# Mutating a nanobody against pyridoxal phosphate homeostasis protein

The target is pyridoxal phosphate homeostasis protein from unclassified Acidobacteriota.

Target sequence: MIADRVAAVRERITRAAKRASRPPEKVTLLAVSKTFPPEAVREAYAAGVRDFGENRVQEAETKVPVLADLAKAGLHWHLVGHLQSNKARRAVALFEWIESLDGVDLARRLARVGEETARAVRALVQVDLAEEDAKSGLPEAELMAGLEAMRGLAPLRVEGLMVLPPYFDDPQAARPFFRRLRELRDQALAAGLLAGGELSMGMSHDLEVAVEEGATIVRVGTAIFGERPPREA

Starting nanobody, numbered sequentially rather than by an antibody scheme: QVQLQESGGGLVQPGGSLRLSCAASGFTSSIANMRWYRQAPGEEREFVAFIHVRIGYTNYADSVKGRFTISRDNGKNTLYLQMNSLKPEDTAVYFCVAVLTSGAKSWGQGTQVTVSS

The two are predicted to dock like this:
Amino acid sequence: MIADRVAAVRERITRAAKRASRPPEKVTLLAVSKTFPPEAVREAYAAGVRDFGENRVQEAETKVPVLADLAKAGLHWHLVGHLQSNKARRAVALFEWIESLDGVDLARRLARVGEETARAVRALVQVDLAEEDAKSGLPEAELMAGLEAMRGLAPLRVEGLMVLPPYFDDPQAARPFFRRLRELRDQALAAGLLAGGELSMGMSHDLEVAVEEGATIVRVGTAIFGERPPREA
Amino acid sequence: QVQLQESGGGLVQPGGSLRLSCAASGFTSSIANMRWYRQAPGEEREFVAFIHVRIGYTNYADSVKGRFTISRDNGKNTLYLQMNSLKPEDTAVYFCVAVLTSGAKSWGQGTQVTVSS
Repeated sequence: MIADRVAAVRERITRAAKRASRPPEKVTLLAVSKTFPPEAVREAYAAGVRDFGENRVQEAETKVPVLADLAKAGLHWHLVGHLQSNKARRAVALFEWIESLDGVDLARRLARVGEETARAVRALVQVDLAEEDAKSGLPEAELMAGLEAMRGLAPLRVEGLMVLPPYFDDPQAARPFFRRLRELRDQALAAGLLAGGELSMGMSHDLEVAVEEGATIVRVGTAIFGERPPREA
Repeated sequence: QVQLQESGGGLVQPGGSLRLSCAASGFTSSIANMRWYRQAPGEEREFVAFIHVRIGYTNYADSVKGRFTISRDNGKNTLYLQMNSLKPEDTAVYFCVAVLTSGAKSWGQGTQVTVSS
């Protein structure tokens, strides 16, 4: 059941944090609820999860309002998938966090929407370390200049960094990506370029490695909700 | 302030192999990643291979995957492209690129690879 899976994932986090001499409470479990109904979100919330991730604005529009009672009680919604600029207003209306900020133009759009709607906009910049064919995230070499250009774009607050490495069969193969993101976060903090120190990295397969390397948010889907239902049953 | 000098191009028969080299000099400690690009006459420049300097992760264009290997020497001043099972469509000028942590790019002059019988 979802409650048992949440407990198992929290134990994995706790063990990894202790191996790394980190307090486990410094690691936020973000449950990735894409493709699952609002009832699954309620079950995970009842099991203690407070942070939930969605990939797509359109899907979130069908879930977030149905779960408004939980948001009022302390549930935090994160957008973890690619955000098209033309959906920025809809995303700001639904999500407390946008973890997929991938460029200065989108940052300016989010800040403008936040100002016009009087809403705080909390973001993590997604960094592209692998530079695979599909463009995901801000290229690493553009990061520091991009963060500099994002300064002063109130009410946007860039509170950390996010990475989505390539998939590896061996979870240890992701370790250099997680370590590099931490190094970039530390560099950006030292330069005064971030409003917080969040590191969103690690998923069901490699969360232990990510926690050991300093993750503050781990994004877990299948280990909590099980396999996704077929799109067309 | 990074200078790149390619070598190793030439004429080769289909199915043959070549190894391209790219010697880096200057302020090389600031390099974040290195790449190979190629450009055939009348075509746009296309990505071939990538290596992240600190991570060591490599990736390749689909058209060369399994045939080409990007690498760096232990001294980290020379980039290589091992090109195996060459095809006529691999004919192009090959460019070495270094991308610095500042965001600046340095390009080599290019080396011609011609695959023809």

All structures and binding changes described here are computational predictions, not experimental observations.

1. Y57F leaves predicted binding basically unchanged. Binder Tyr57, in CDR2, rests against target Ala130, Pro166, Phe168 and Phe177 and hydrogen bonds to Glu132. Phenylalanine keeps the packing but gives up that bond, and the one between binder Asn59 and the backbone of target Ala130 also disappears. The ring therefore seems to matter more than its hydroxyl. The starting design remains the parent sequence, the best design so far and the basis of the next variant.

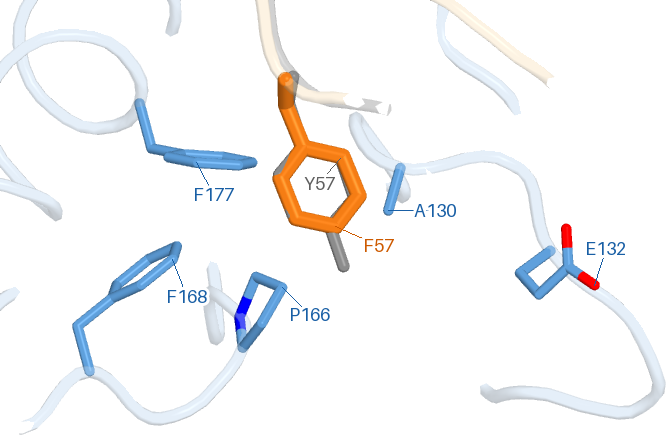
Y57F beside target Ala130, Glu132, Pro166, Phe168 and Phe177, with the old side chain gray, the new one orange and target residues blue. These views use one predicted model apiece and draw its polar contacts as dashes; the text counts only contacts that most of the models share.

2. With R35Y, computed binding comes out far weaker than for the parent sequence. Binder Arg35, in CDR1, forms a salt bridge with Glu131 in a target loop. The variant cannot be placed reliably on the target, so its contacts are unknown, but a neutral ring is probably a poor substitute for a positive charge facing a carboxylate. Arg35 stays.

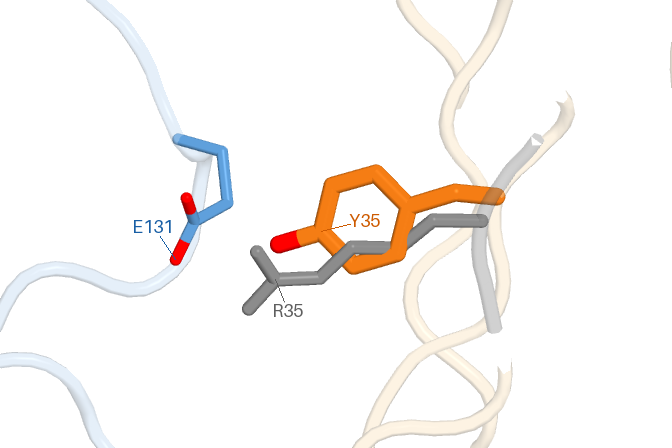
R35Y beside target Glu131.

3. The binder is changed by I55M, and what follows is a large predicted impairment of binding. Ile55, in CDR2, nestles against target Leu129 and the helix residues Pro176, Phe177 and Arg180. No dependable complex emerges with methionine. Since both side chains are hydrophobic, this patch may depend on the compact, branched shape of isoleucine, which is retained.

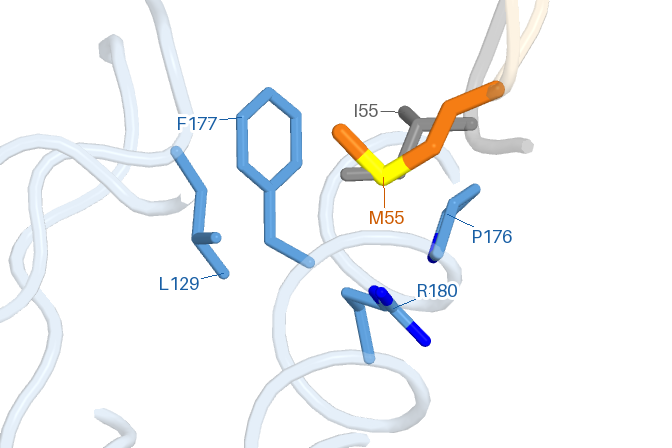
I55M among target Leu129, Pro176, Phe177 and Arg180.

4. When N33W is introduced into the parent sequence, modelled binding declines sharply. Binder Asn33, in CDR1, only grazes target Glu131, and with tryptophan the binding arrangement becomes uncertain. A light contact need not mean spare room, and the bulky indole may crowd the target loop. The mutation is dropped.

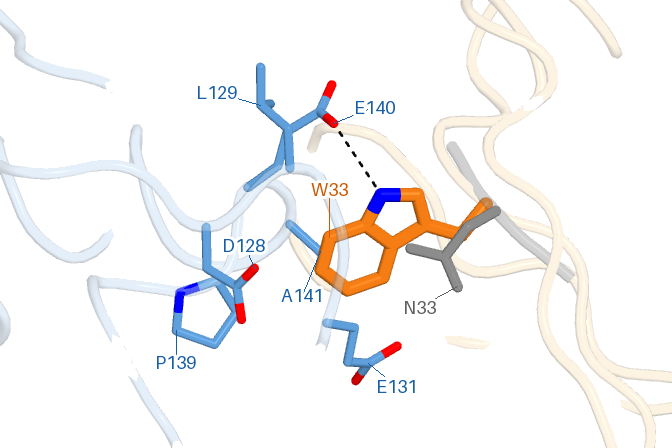
N33W near target Asp128, Leu129, Glu131, Pro139, Glu140 and Ala141.

5. With N33H+N59Y applied, binding is expected to be greatly reduced. In the parent sequence, Asn33 lies at the edge of target Glu131, while binder Asn59, in CDR2, hydrogen bonds to the backbone of target Ala130. The variant yields no trustworthy structure. Replacing small amides with rings may overfill the space along this loop, although this variant cannot apportion the loss between the mutations. Neither is kept.

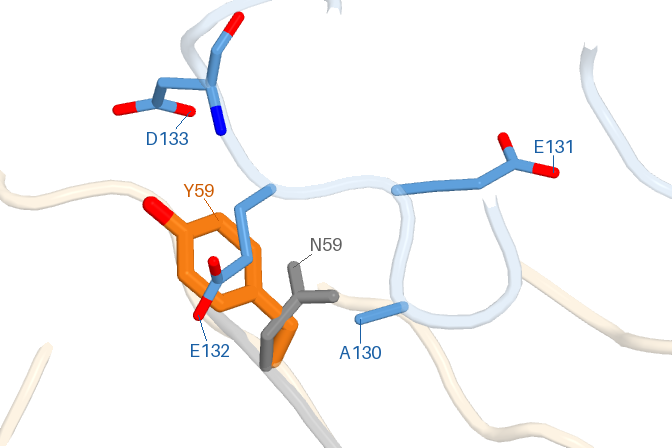
N59Y, with the variant laid onto the parent's pose, near target Ala130, Glu131, Glu132 and Asp133.

6. The model suggests that Y57D leaves affinity far lower than before. Aspartate removes the binder ring that covers target Ala130, Pro166, Phe168 and Phe177, and the variant finds no convincing placement. A negative charge probably suits neither this nonpolar patch nor nearby target Glu132. Given that phenylalanine is tolerated, aromatic packing appears to be the main job of this position. Tyr57 remains.

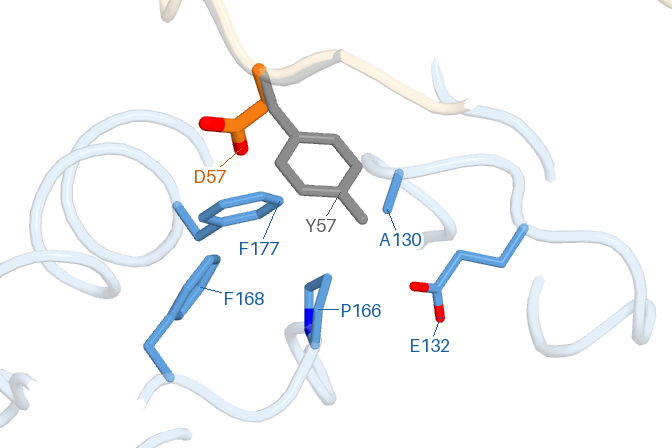
Y57D, laid onto the parent's pose, with target Ala130, Glu132, Pro166, Phe168 and Phe177.

7. V99T pushes predicted binding upward. Binder residue 99, in CDR3, makes only glancing contact with target Ala141 as either valine or the similarly shaped but more polar threonine, so its own contacts do not explain the gain. Elsewhere, binder Asn33 acquires a hydrogen bond to target Glu131, and binder framework residue Asp62 no longer lies near the like charge of target Asp133. The benefit may thus come indirectly, from a small adjustment in how the nanobody sits. This variant becomes the parent sequence.

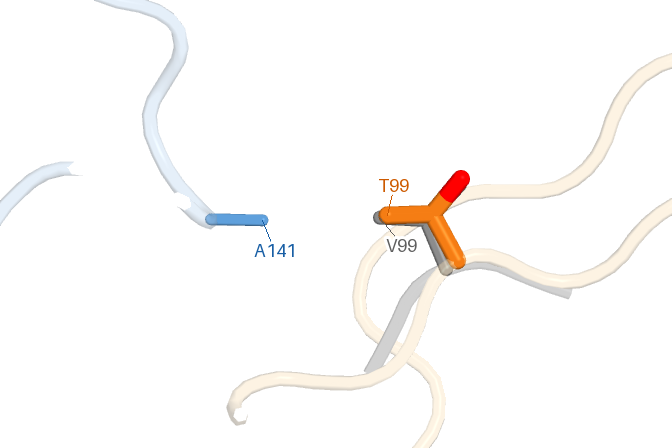
V99T beside target Ala141.

8. With R35H, modelled binding comes out much weaker than for the parent sequence. The arginine that pairs with target Glu131 is again removed, and again no reliable complex results. Histidine is shorter and mostly uncharged at neutral pH, so this result and the tyrosine one both suggest a need for positive charge on a long side chain. The binder keeps Arg35.

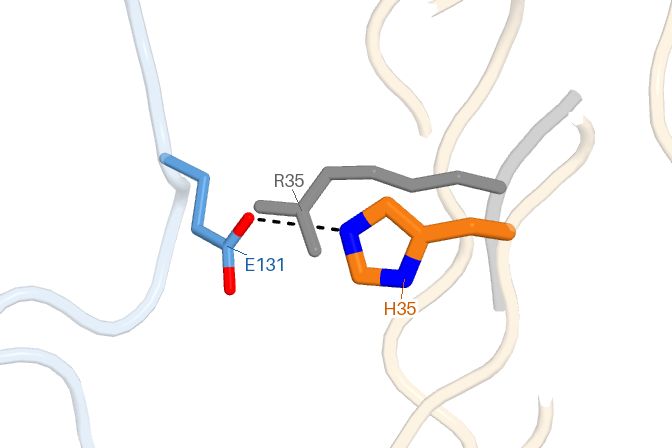
R35H beside target Glu131.

9. The binder is changed by F50Y, and the computed consequence is impaired binding. Phe50, in CDR2, lies against target Ala130 and Glu131. Tyrosine preserves this packing and adds a hydrogen bond to the backbone of target Leu129, so the contacts alone do not account for the decline. One possibility is that stripping water from the hydroxyl costs more than the new bond returns. Phe50 is retained.

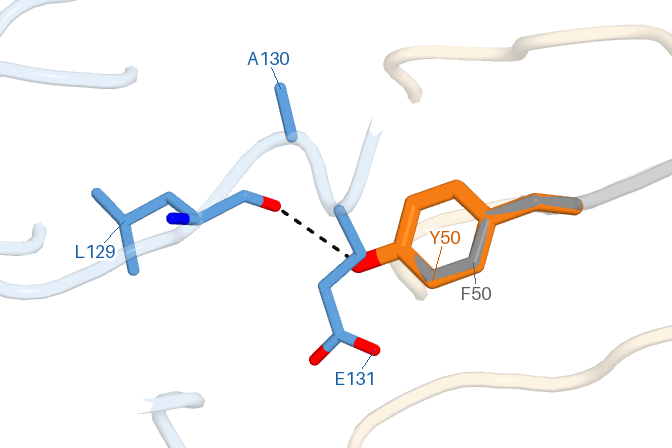
F50Y with target Leu129, Ala130 and Glu131.

10. When R54I is introduced into the parent sequence, predicted binding improves. Binder Arg54, in CDR2, has mixed surroundings: it forms a salt bridge with target Glu183 but also presses against the positively charged target Arg180. Isoleucine keeps the packing on Arg180, whose side chain has a nonpolar stretch, while shedding both the attraction and the repulsion. Relief of the repulsion plausibly outweighs the lost salt bridge. R54I is carried forward.

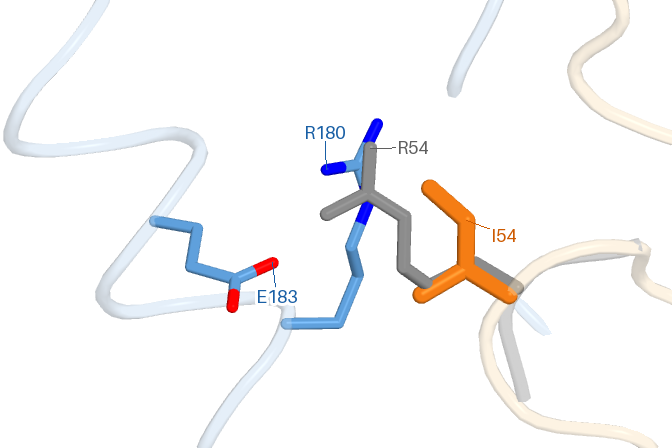
R54I with target Arg180 and Glu183.

11. With I55Y applied, binding is expected to be severely reduced. Binder Ile55 still fits against target Leu129, Pro176, Phe177 and Arg180 in the parent sequence, whereas the tyrosine variant has no well-defined position on the target. A large ring serves no better than flexible methionine, which strengthens the inference that this patch selects for shape. Ile55 stays.

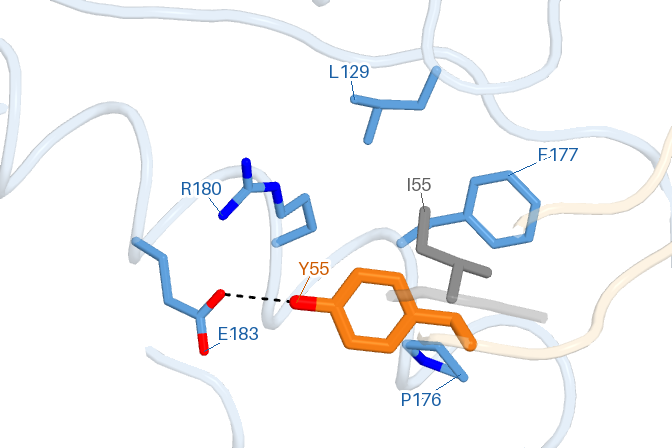
I55Y among target Leu129, Pro176, Phe177, Arg180 and Glu183.

12. The model suggests that N33H leaves affinity lower than before. Binder Asn33 hydrogen bonds to target Glu131, and histidine bonds to both Glu131 and Glu140. However, binder Tyr57 loses packing against target Glu132, and binder Asn59 loses its bond to the backbone of target Ala130. The larger side chain may gain its local bond by displacing CDR2, consistent with the poor showing of the earlier variants bearing a ring here. Asn33 is kept.

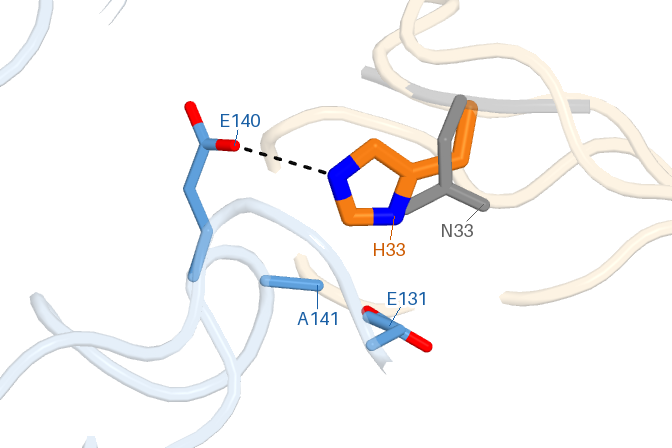
N33H with target Glu131, Glu140 and Ala141.

13. S29D basically moves predicted binding in neither direction. Neither serine nor aspartate at this CDR1 position makes a lasting contact with the target, so the added charge probably lies too far away to matter. The parent sequence is unchanged.

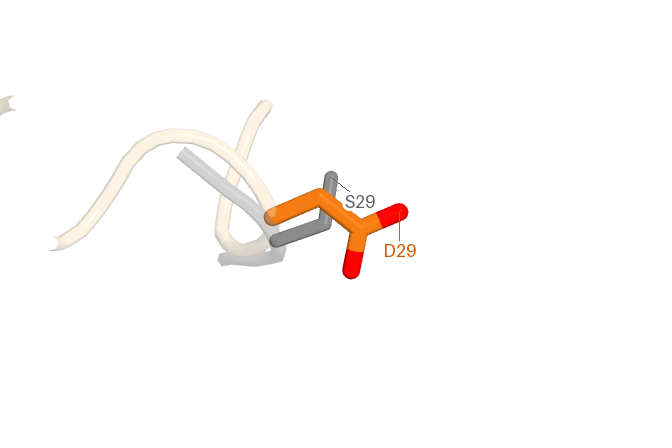
S29D, with no target residue close enough to be drawn.

14. With S102T, computed binding comes out about equal to that of the parent sequence. Binder Ser102, in CDR3, merely brushes target Ala141, and threonine does the same. Its extra methyl group apparently finds little surface to cover, and Ser102 remains.

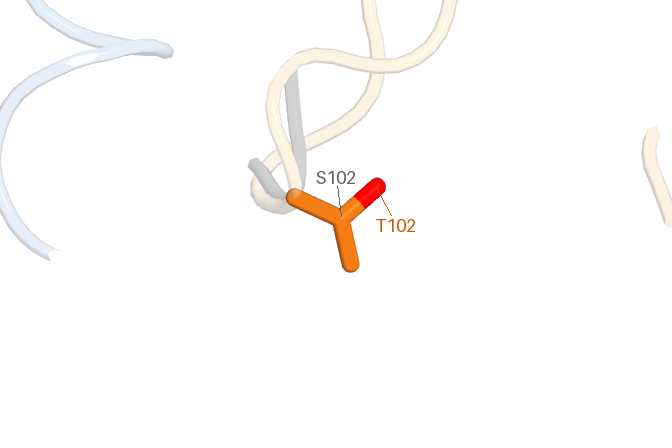
S102T, with no target residue near enough to appear.

15. The binder is changed by A32L+G103A, and what follows is a predicted enhancement of binding. Ala32, in CDR1, has no persistent target contact, but leucine reaches Glu140 and Ala141 on a target helix. In CDR3, the backbone hydrogen bond between Gly103 and target Ala141 gives way to packing of Ala103 against the same residue. Added nonpolar contact around this helix is a likely source of the gain, though neither mutation is tested alone. Both enter the parent sequence.

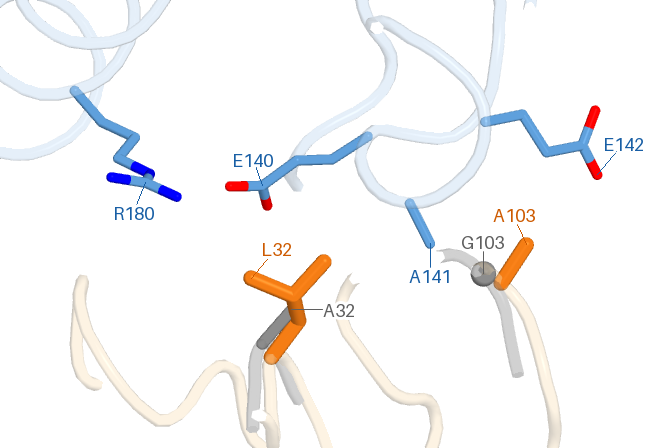
A32L+G103A with target Glu140, Ala141, Glu142 and Arg180.

16. When A103I is introduced into the parent sequence, modelled binding declines. Binder Ala103 sits against target Ala141, whereas isoleucine contacts Glu142 instead. The branched side chain may be too large for the original spot, exchanging a close nonpolar fit for a less suitable charged neighbor. Ala103 is retained.

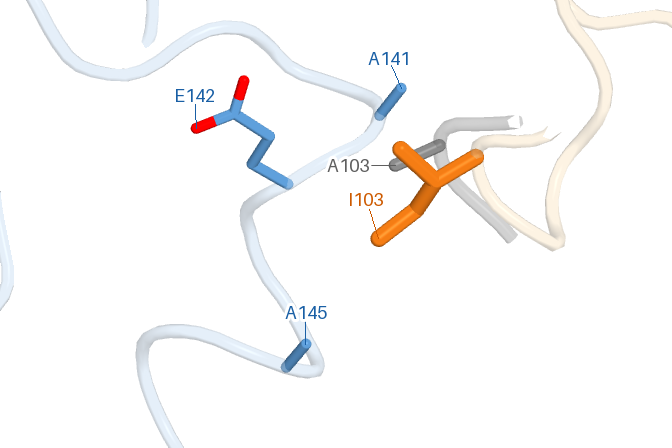
A103I with target Ala141, Glu142 and Ala145.

The best design overall carries A32L+R54I+V99T+G103A. It is predicted to bind far better than the starting nanobody, and its interface is modelled with confidence.

Final sequence: QVQLQESGGGLVQPGGSLRLSCAASGFTSSILNMRWYRQAPGEEREFVAFIHVIIGYTNYADSVKGRFTISRDNGKNTLYLQMNSLKPEDTAVYFCVATLTSAAKSWGQGTQVTVSS

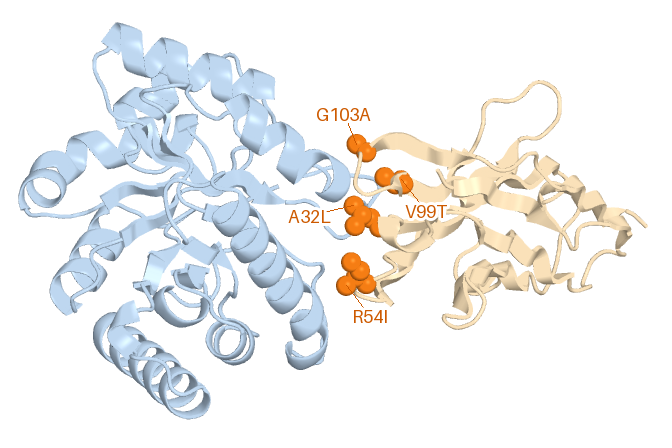
The whole final complex, with the target pale blue, the binder pale orange and the side chains that differ from the start as orange spheres.

Against this target, the predictions favor a closely fitted hydrophobic CDR2. Binder position 55 prefers isoleucine against target Leu129, Pro176, Phe177 and Arg180. Position 57 calls for an aromatic ring, either tyrosine or phenylalanine, over target Ala130, Pro166, Phe168 and Phe177. Phenylalanine is preferred to tyrosine at binder position 50, and uncharged isoleucine to arginine at position 54, beside target Arg180.

The favored polar contacts center on target Glu131, which receives a salt bridge from binder Arg35 and a hydrogen bond from binder Asn33. Binder His52 and Asn59 bond to target Glu140 and the Ala130 backbone, respectively, although neither is varied alone. Around target Ala141, the predictions favor the binder pair Leu32 and Ala103, along with Thr99, whose benefit seems indirect.

The changes to avoid in the binder, by the same predictions, are loss of the positive charge at position 35, aspartate at 57, methionine or tyrosine at 55, and rings at 33 or a bulky side chain at 103. An added hydrogen bond is not sufficient reason to keep a mutation: F50Y and N33H each gain such a bond, yet both lower predicted binding.